# Design review: a nanobody against a bacterial receiver domain

The target was the bacterial Cyclic-phosphate processing Receiver domain-containing protein.

Target sequence: MKIFLDDERVPPKDWTLVRWPNEAIELLKTEKVSIISLDHDLGNDEKGTGYDVILWIEEAVATTNYDPPQILVHSANTSARQKMQAGILNINRLLKLRA

Starting nanobody, numbered sequentially along the chain: QVQLVESGGGLVQAGGSLRLSCAVSGRTISNSIMGWFRQAPGKEREFVAGIIVIIDDTYVADSAKGRFTISRDNAKNSVYLQMDSLKPEDTALYYCAANFRLIGGADLPEEEYQYWGQGTQVTVSS

The predicted pose of the binder on its target:
Amino acid sequence: MKIFLDDERVPPKDWTLVRWPNEAIELLKTEKVSIISLDHDLGNDEKGTGYDVILWIEEAVATTNYDPPQILVHSANTSARQKMQAGILNINRLLKLRA
Amino acid sequence: QVQLVESGGGLVQAGGSLRLSCAVSGRTISNSIMGWFRQAPGKEREFVAGIIVIIDDTYVADSAKGRFTISRDNAKNSVYLQMDSLKPEDTALYYCAANFRLIGGADLPEEEYQYWGQGTQVTVSS
């Protein structure tokens, strides 16, 4: 399953569109997701951002043997991209340490 | 074996255009993050543009925004850098780079790229 978290854009062909971080996280818990692409700004910060998904994955990898999907970022928000990229690289570092 | 071969560099007058090509062999680019970097003499290598091929998401560095466009052709297993409105400060050795781990954004940091081409020289005269 390939997941595209976005509030405005049309997902790539054969990708599943997801609107909110909690919806993405519930699918991630199934461990059936092979790849996820994250926007940051989803139109209502009180319902979360794409960064919340990265934080959830990081915690899961750090505290359990969770096997995360491949994680992409497609946000137009430059500062959010940098923060999200740093989080993804930290997840990858944690995975290398478990190996 | 993955190989990246850049082409299309050369000498051009300021205000001119060039199109760089990066032909990839050994793996398909369809599941990759591809990037263009450049290095001027005496300077550190810097990011120019990148693309997440599978979702067709692109990112262009501020210094090149509005002037450079990154694109791809999956059938030719190639990426391109269209460079318009060239300036003397664009003079550099331009490198193509590839990441097949498919992790991160189109502005992937330099150290995350697995494979690099040898570079193609772009010289912009005034």

All structures and outcomes here came from computational prediction, and none was measured in an assay.

## The CDR2 contacts and the target's helix

The first candidate made I52->V and I55->A in the binder's CDR2. In the parent, the best design so far, I52 rested against target L72 and I55 against target P12, W15 and H74. Predicted affinity fell sharply. V52 still reached L72, but A55 lay against target F4 and H74, no longer touching P12 or W15. Alanine probably left that hydrophobic patch underfilled, although the edits were not tested separately.

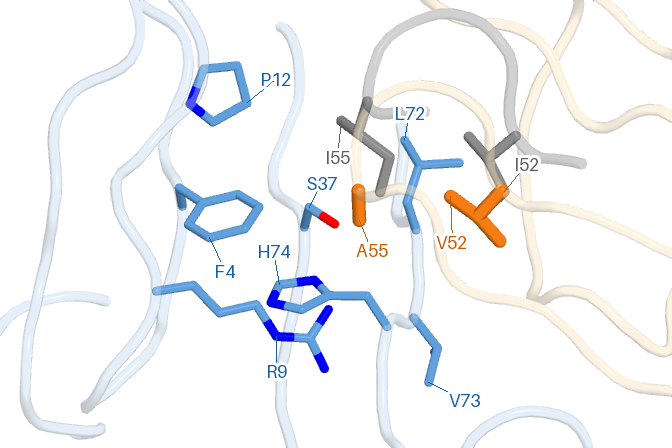
I55->A and I52->V near target P12, L72 and H74, with old side chains in gray, new ones in orange and target residues in blue. In every panel, a dashed line is a polar contact in that particular model; the description keeps to bonds found in a majority of the models.

Next came D107->W and E112->L in CDR3. Binder D107 had formed a salt bridge with target R81, while E112 touched target L89, both partners lying in a helix. The pair was predicted to be harmful. L112 kept the L89 contact, but W107 settled against target Q85 and the salt bridge disappeared. Leaving R81 without this charged partner was a plausible cause.

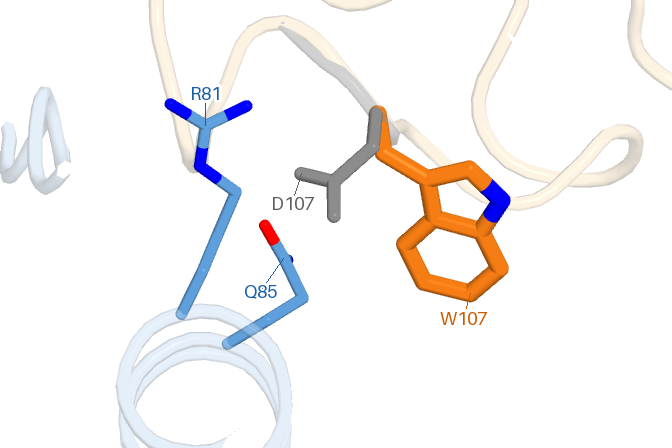
D107->W beside target R81 and Q85.

## CDR3 along the target's strand

G104->M replaced a binder glycine whose backbone hydrogen-bonded to that of target I71 and V73, as neighboring strands do in a sheet. This brought a large fall in predicted affinity. Methionine reached target Q85, I88 and L89, but the bond to V73 was lost, as was the salt bridge from binder D57 to target R9. The added side chain seemed to displace the loop, costing more than its new contacts returned.

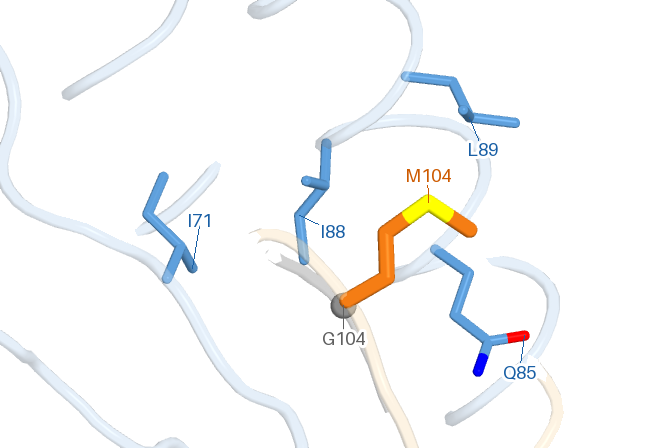
G104->M among target I71, Q85, I88 and L89.

The edit L102->I changed the branching of a binder side chain that lay against target I35, Q70 and L72. Predicted affinity fell. Isoleucine retained Q70 and L72 but lost I35, and the D57 bridge to target R9 also went. Branching close to the backbone may have fitted this stretch poorly.

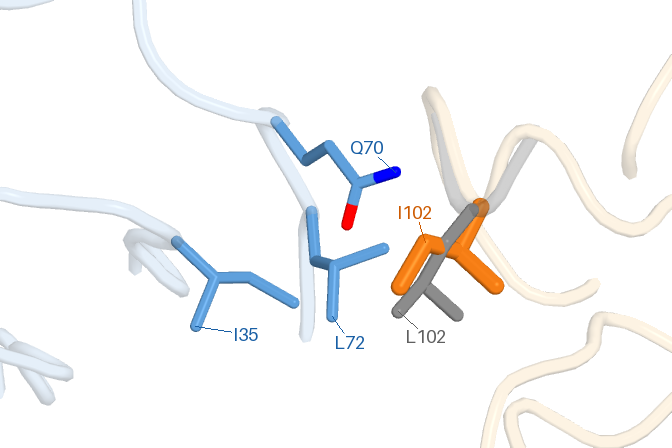
L102->I beside target I35, Q70 and L72.

Another candidate combined I52->A, at the contact with target L72, and G105->S, where the binder's backbone hydrogen-bonded to target Q85. The combination was predicted to be harmful. S105 kept that bond, added a side-chain bond to Q85 and touched target V73. A52, however, had no consistent contact, and binder I55 shifted away from target H74. The CDR2 losses may have outweighed the serine's gains.

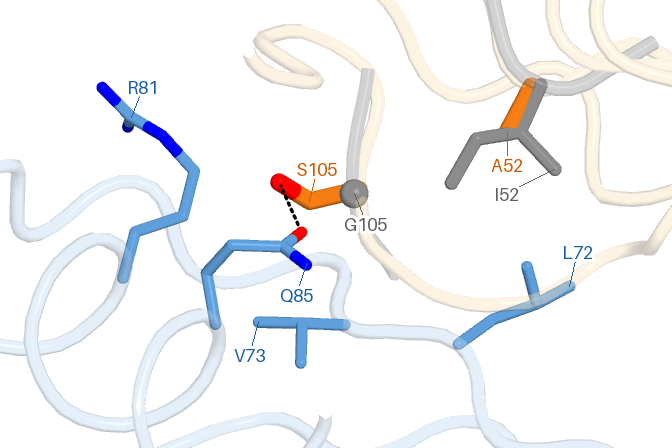
G105->S and I52->A near target L72, V73, R81 and Q85.

L102->N put a small polar amide where the binder's leucine met target I35, Q70 and L72. Predicted affinity rose, and this candidate became the parent. Asparagine only grazed those residues, while binder P109 and E112 came away from target Q85 and L89. The contacts did not explain the gain, though they suggested that tight hydrophobic packing at 102 was dispensable.

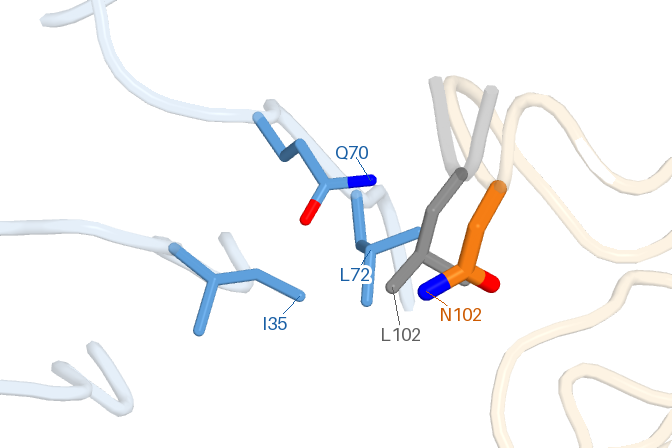
L102->N beside target I35, Q70 and L72.

## Polar and hydrophobic contacts on either side of the strand

I52->T and D57->S were tried together. Binder I52 sat on target L72, and D57 paired with target R9 while leaning on H74. Predicted affinity dropped. Threonine still met L72, but serine lost the salt bridge and only brushed H74. The missing charge was a likely contributor, though a more polar neighbor for L72 could also have mattered.

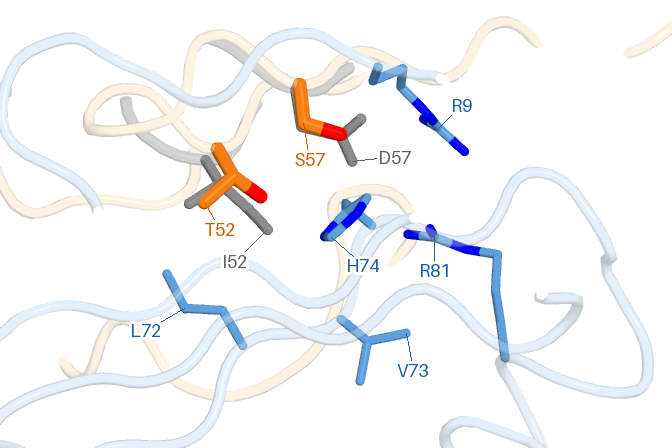
D57->S and I52->T near target R9, L72, H74 and R81.

The next candidate carried I103->R and G105->P. In the parent, I103 touched target Q70 and the G105 backbone bonded to target Q85. These edits were predicted to be helpful, and both were carried forward. Arginine extended to target N92. Proline, which has no backbone NH, gave up the hydrogen bond but nestled against target V73, R81 and Q85. Its ring may have filled space between strand and helix while stiffening the loop, but this comparison could not divide the credit.

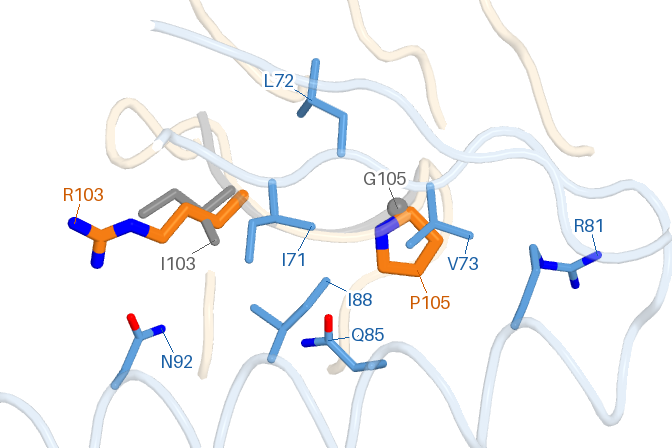
I103->R and G105->P with target V73, R81, Q85, I88 and N92.

P105->V then replaced the binder proline lying against target V73, R81 and Q85, alongside L108->T at a residue that skimmed Q85. Predicted affinity hardly moved, so the parent stayed. Valine kept the same partners and restored the backbone bond to Q85, while threonine remained marginal. A compact nonpolar side chain at 105 seemed sufficient, even without a ring.

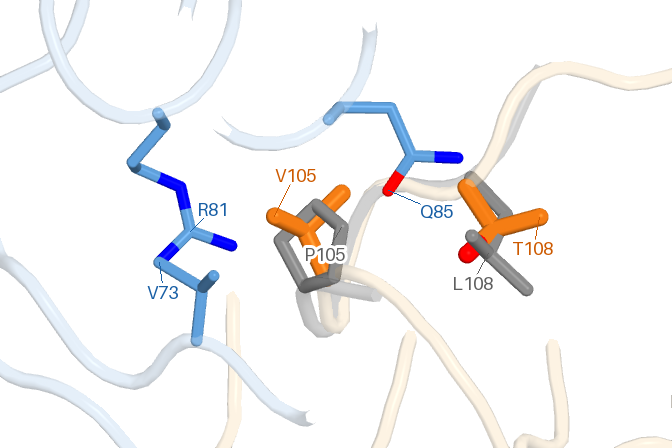
P105->V and L108->T near target V73, R81 and Q85.

## The start of CDR3

R103->L exchanged the binder arginine that reached target N92 for a shorter hydrophobic residue. The swap was predicted to be harmful. Leucine lay against target Q70 and I71 and no longer met N92, much like the earlier isoleucine. This isolated edit supported a role for arginine itself, probably through its length and polar tip.

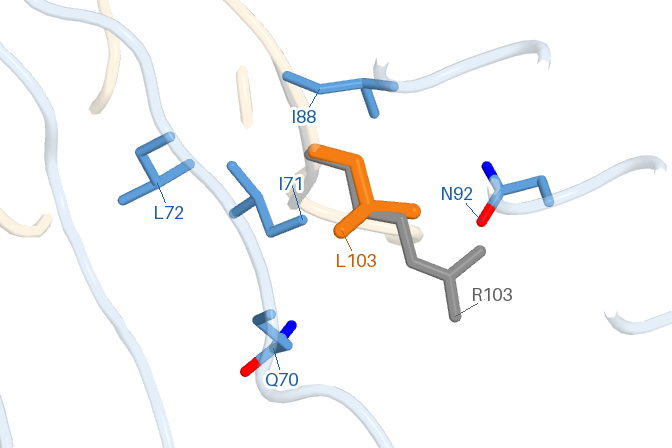
R103->L among target Q70, I71, L72, I88 and N92.

With N102->E, a longer, charged side chain replaced the binder asparagine that lightly brushed target I35, Q70, I71 and L72. Predicted affinity fell. The contacts stayed equally faint and gave no explanation. A carboxylate may have been costly beside this largely nonpolar surface; polarity alone was evidently not enough.

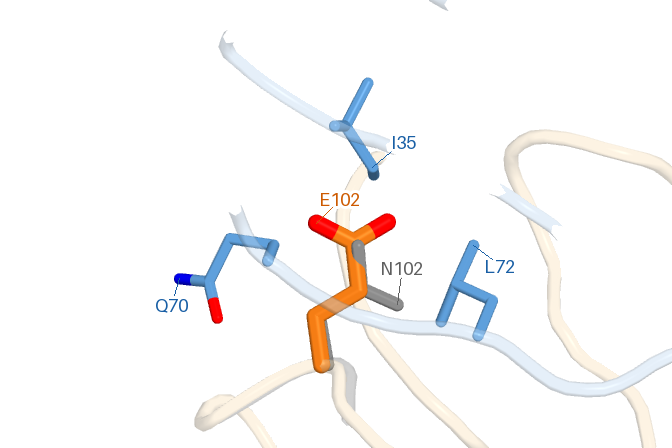
N102->E beside target I35, Q70 and L72.

R101->K altered a binder residue that hydrogen-bonded to target Q70 through its backbone. It was predicted to be harmless but offered no gain, and the parent kept arginine. Lysine made the same bond, as might be expected of an interaction that did not use the side chain.

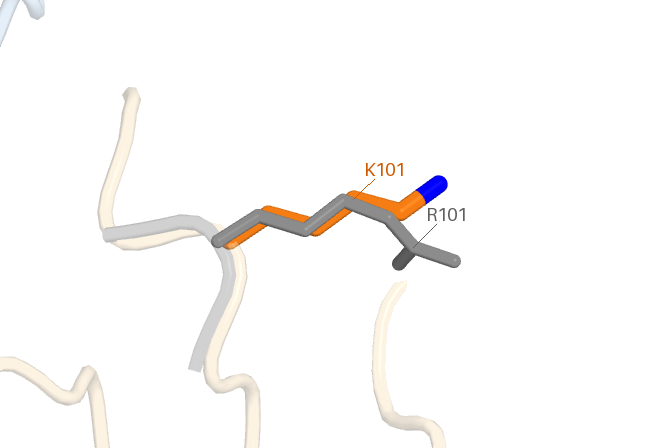
R101->K, with no target residue close enough to be drawn.

## Around target R81 and Q85

In CDR2, Y59->I removed a binder tyrosine that both rested on and hydrogen-bonded to target R81. Predicted affinity rose, making this the new parent. Isoleucine kept the packing without the hydrogen bond. A smaller aliphatic group may have fitted better against the arginine's carbon chain, although the contacts alone did not account for the rise.

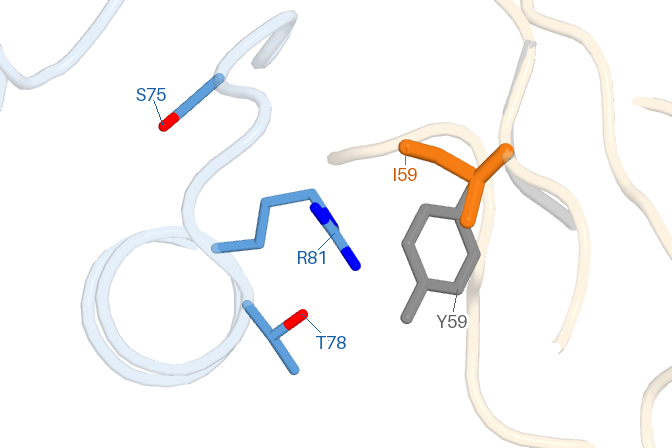
Y59->I near target S75, T78 and R81.

L108->F placed an aromatic ring where the binder's leucine had only skimmed target Q85. The edit was predicted to be very harmful. Phenylalanine pressed against target Q85 and L89, and binder P109 and E112 regained contact with the helix, but the backbone bond from binder R101 to target Q70 was lost. Extra bulk may have pulled CDR3 out of its preferred position.

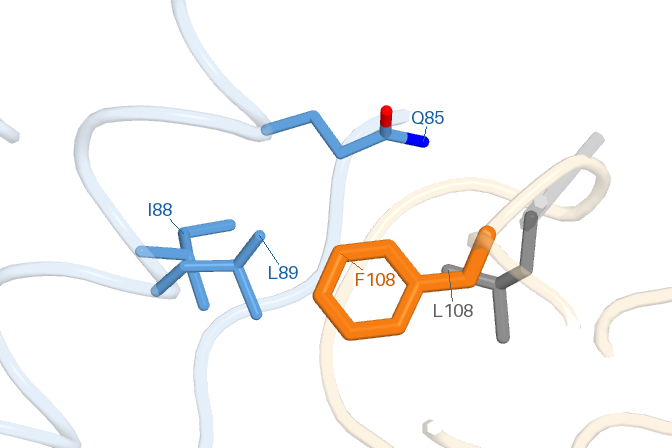
L108->F beside target Q85, I88 and L89.

L108->R put a long, charged side chain at the same glancing contact with target Q85. Predicted affinity fell steeply. Arginine packed and hydrogen-bonded against Q85, so lost contacts were not the explanation. Given the phenylalanine result and the tolerated threonine, position 108 appeared to accept only modest bulk.

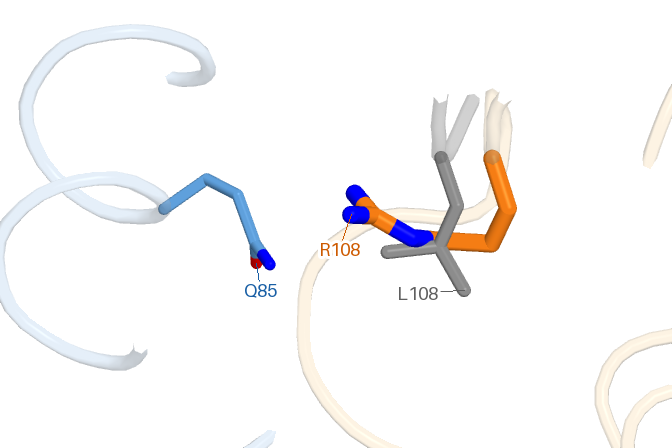
L108->R beside target Q85.

## Both loops and their neighbors on the target

One candidate paired I54->P with P105->L. Binder I54 had rested on target W15, and P105 on target V73, R81 and Q85. Predicted affinity declined. L105 kept those partners and bonded to Q85 through its backbone, while P54 moved to target L72. The binder also lost its links from I55 to target P12, D57 to R9 and R101 to Q70. Proline may have reshaped CDR2, or leucine may have been too large at 105.

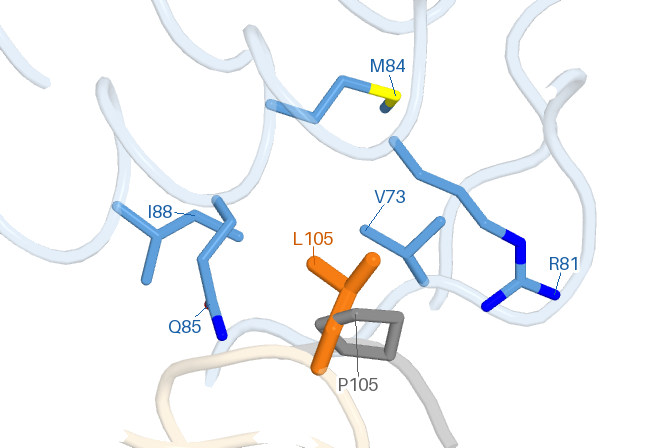
P105->L among target V73, R81, M84, Q85 and I88.

N102->R came with D107->N. Binder N102 had been in light contact with target Q70, I71 and L72, and D107 had packed against target R81 in a salt bridge. Predicted affinity fell a long way. The model could not place this candidate reliably, so its contacts were unknown. Neutralizing 107 and crowding 102 were both plausible causes.

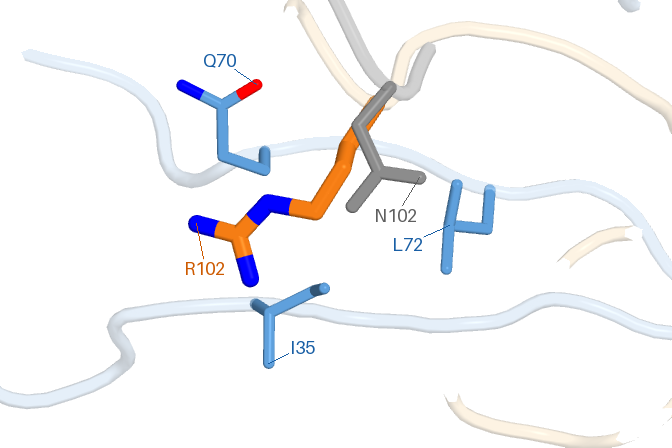
N102->R with target I35, Q70 and L72.

D107->M and E112->Y changed the same binder partner of target R81 and a glutamate that just grazed target Q85 and L89. Together they were predicted to be severely harmful. Again, no trustworthy pose emerged. Every candidate lacking D107 had fared worse, which pointed to the salt bridge, although each also carried another edit.

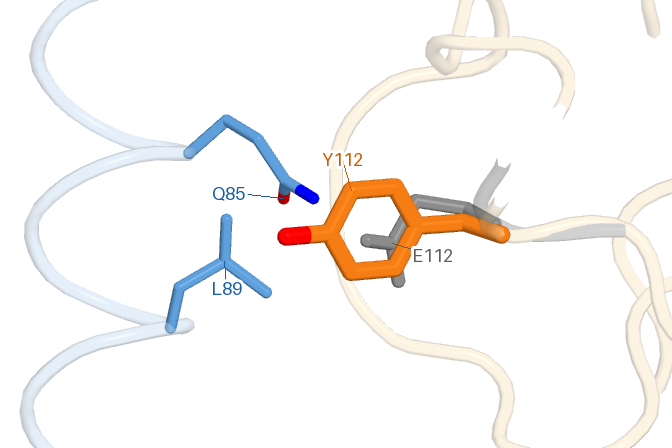
E112->Y near target Q85 and L89, with the variant laid onto the parent's pose.

## What the target favored

The best design carried Y59->I, L102->N, I103->R and G105->P. Its predicted affinity was far above that of the start, and its interface was modelled with confidence.

Best design: QVQLVESGGGLVQAGGSLRLSCAVSGRTISNSIMGWFRQAPGKEREFVAGIIVIIDDTIVADSAKGRFTISRDNAKNSVYLQMDSLKPEDTALYYCAANFRNRGPADLPEEEYQYWGQGTQVTVSS

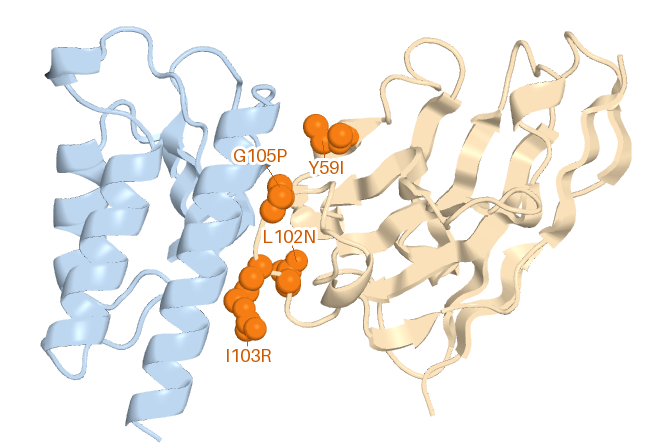
The whole final complex, with the target in pale blue, the binder in pale orange and side chains that differ from the start as orange spheres.

The predictions favored a CDR3 laid along the target's strand, with binder G104 bonding to the backbone of target I71 and V73, and the backbone of 101 bonding to target Q70. Arginine or lysine served at 101, and the small, neutral asparagine did best at 102. Position 103 preferred arginine, which in the best design lay against target I88 and hydrogen-bonded to N92. Position 105 suited a compact proline or valine against target V73, R81 and Q85.

In CDR2, the predictions favored keeping isoleucines at 52, 54 and 55 over target L72, W15, P12 and H74, and placing another at 59 against target R81. They also favored binder D57 and D107 as acidic partners for target R9 and R81. The evidence for 52, 54, 55, 57 and 107 came only from paired edits.

The changes to avoid, according to the predictions, were methionine at 104, large residues at 108, isoleucine or a charge at 102, and probably any trimming of the CDR2 isoleucines or removal of those aspartates. Extra contact with target Q85 and L89 was a poor guide, since it often accompanied a fall in predicted affinity.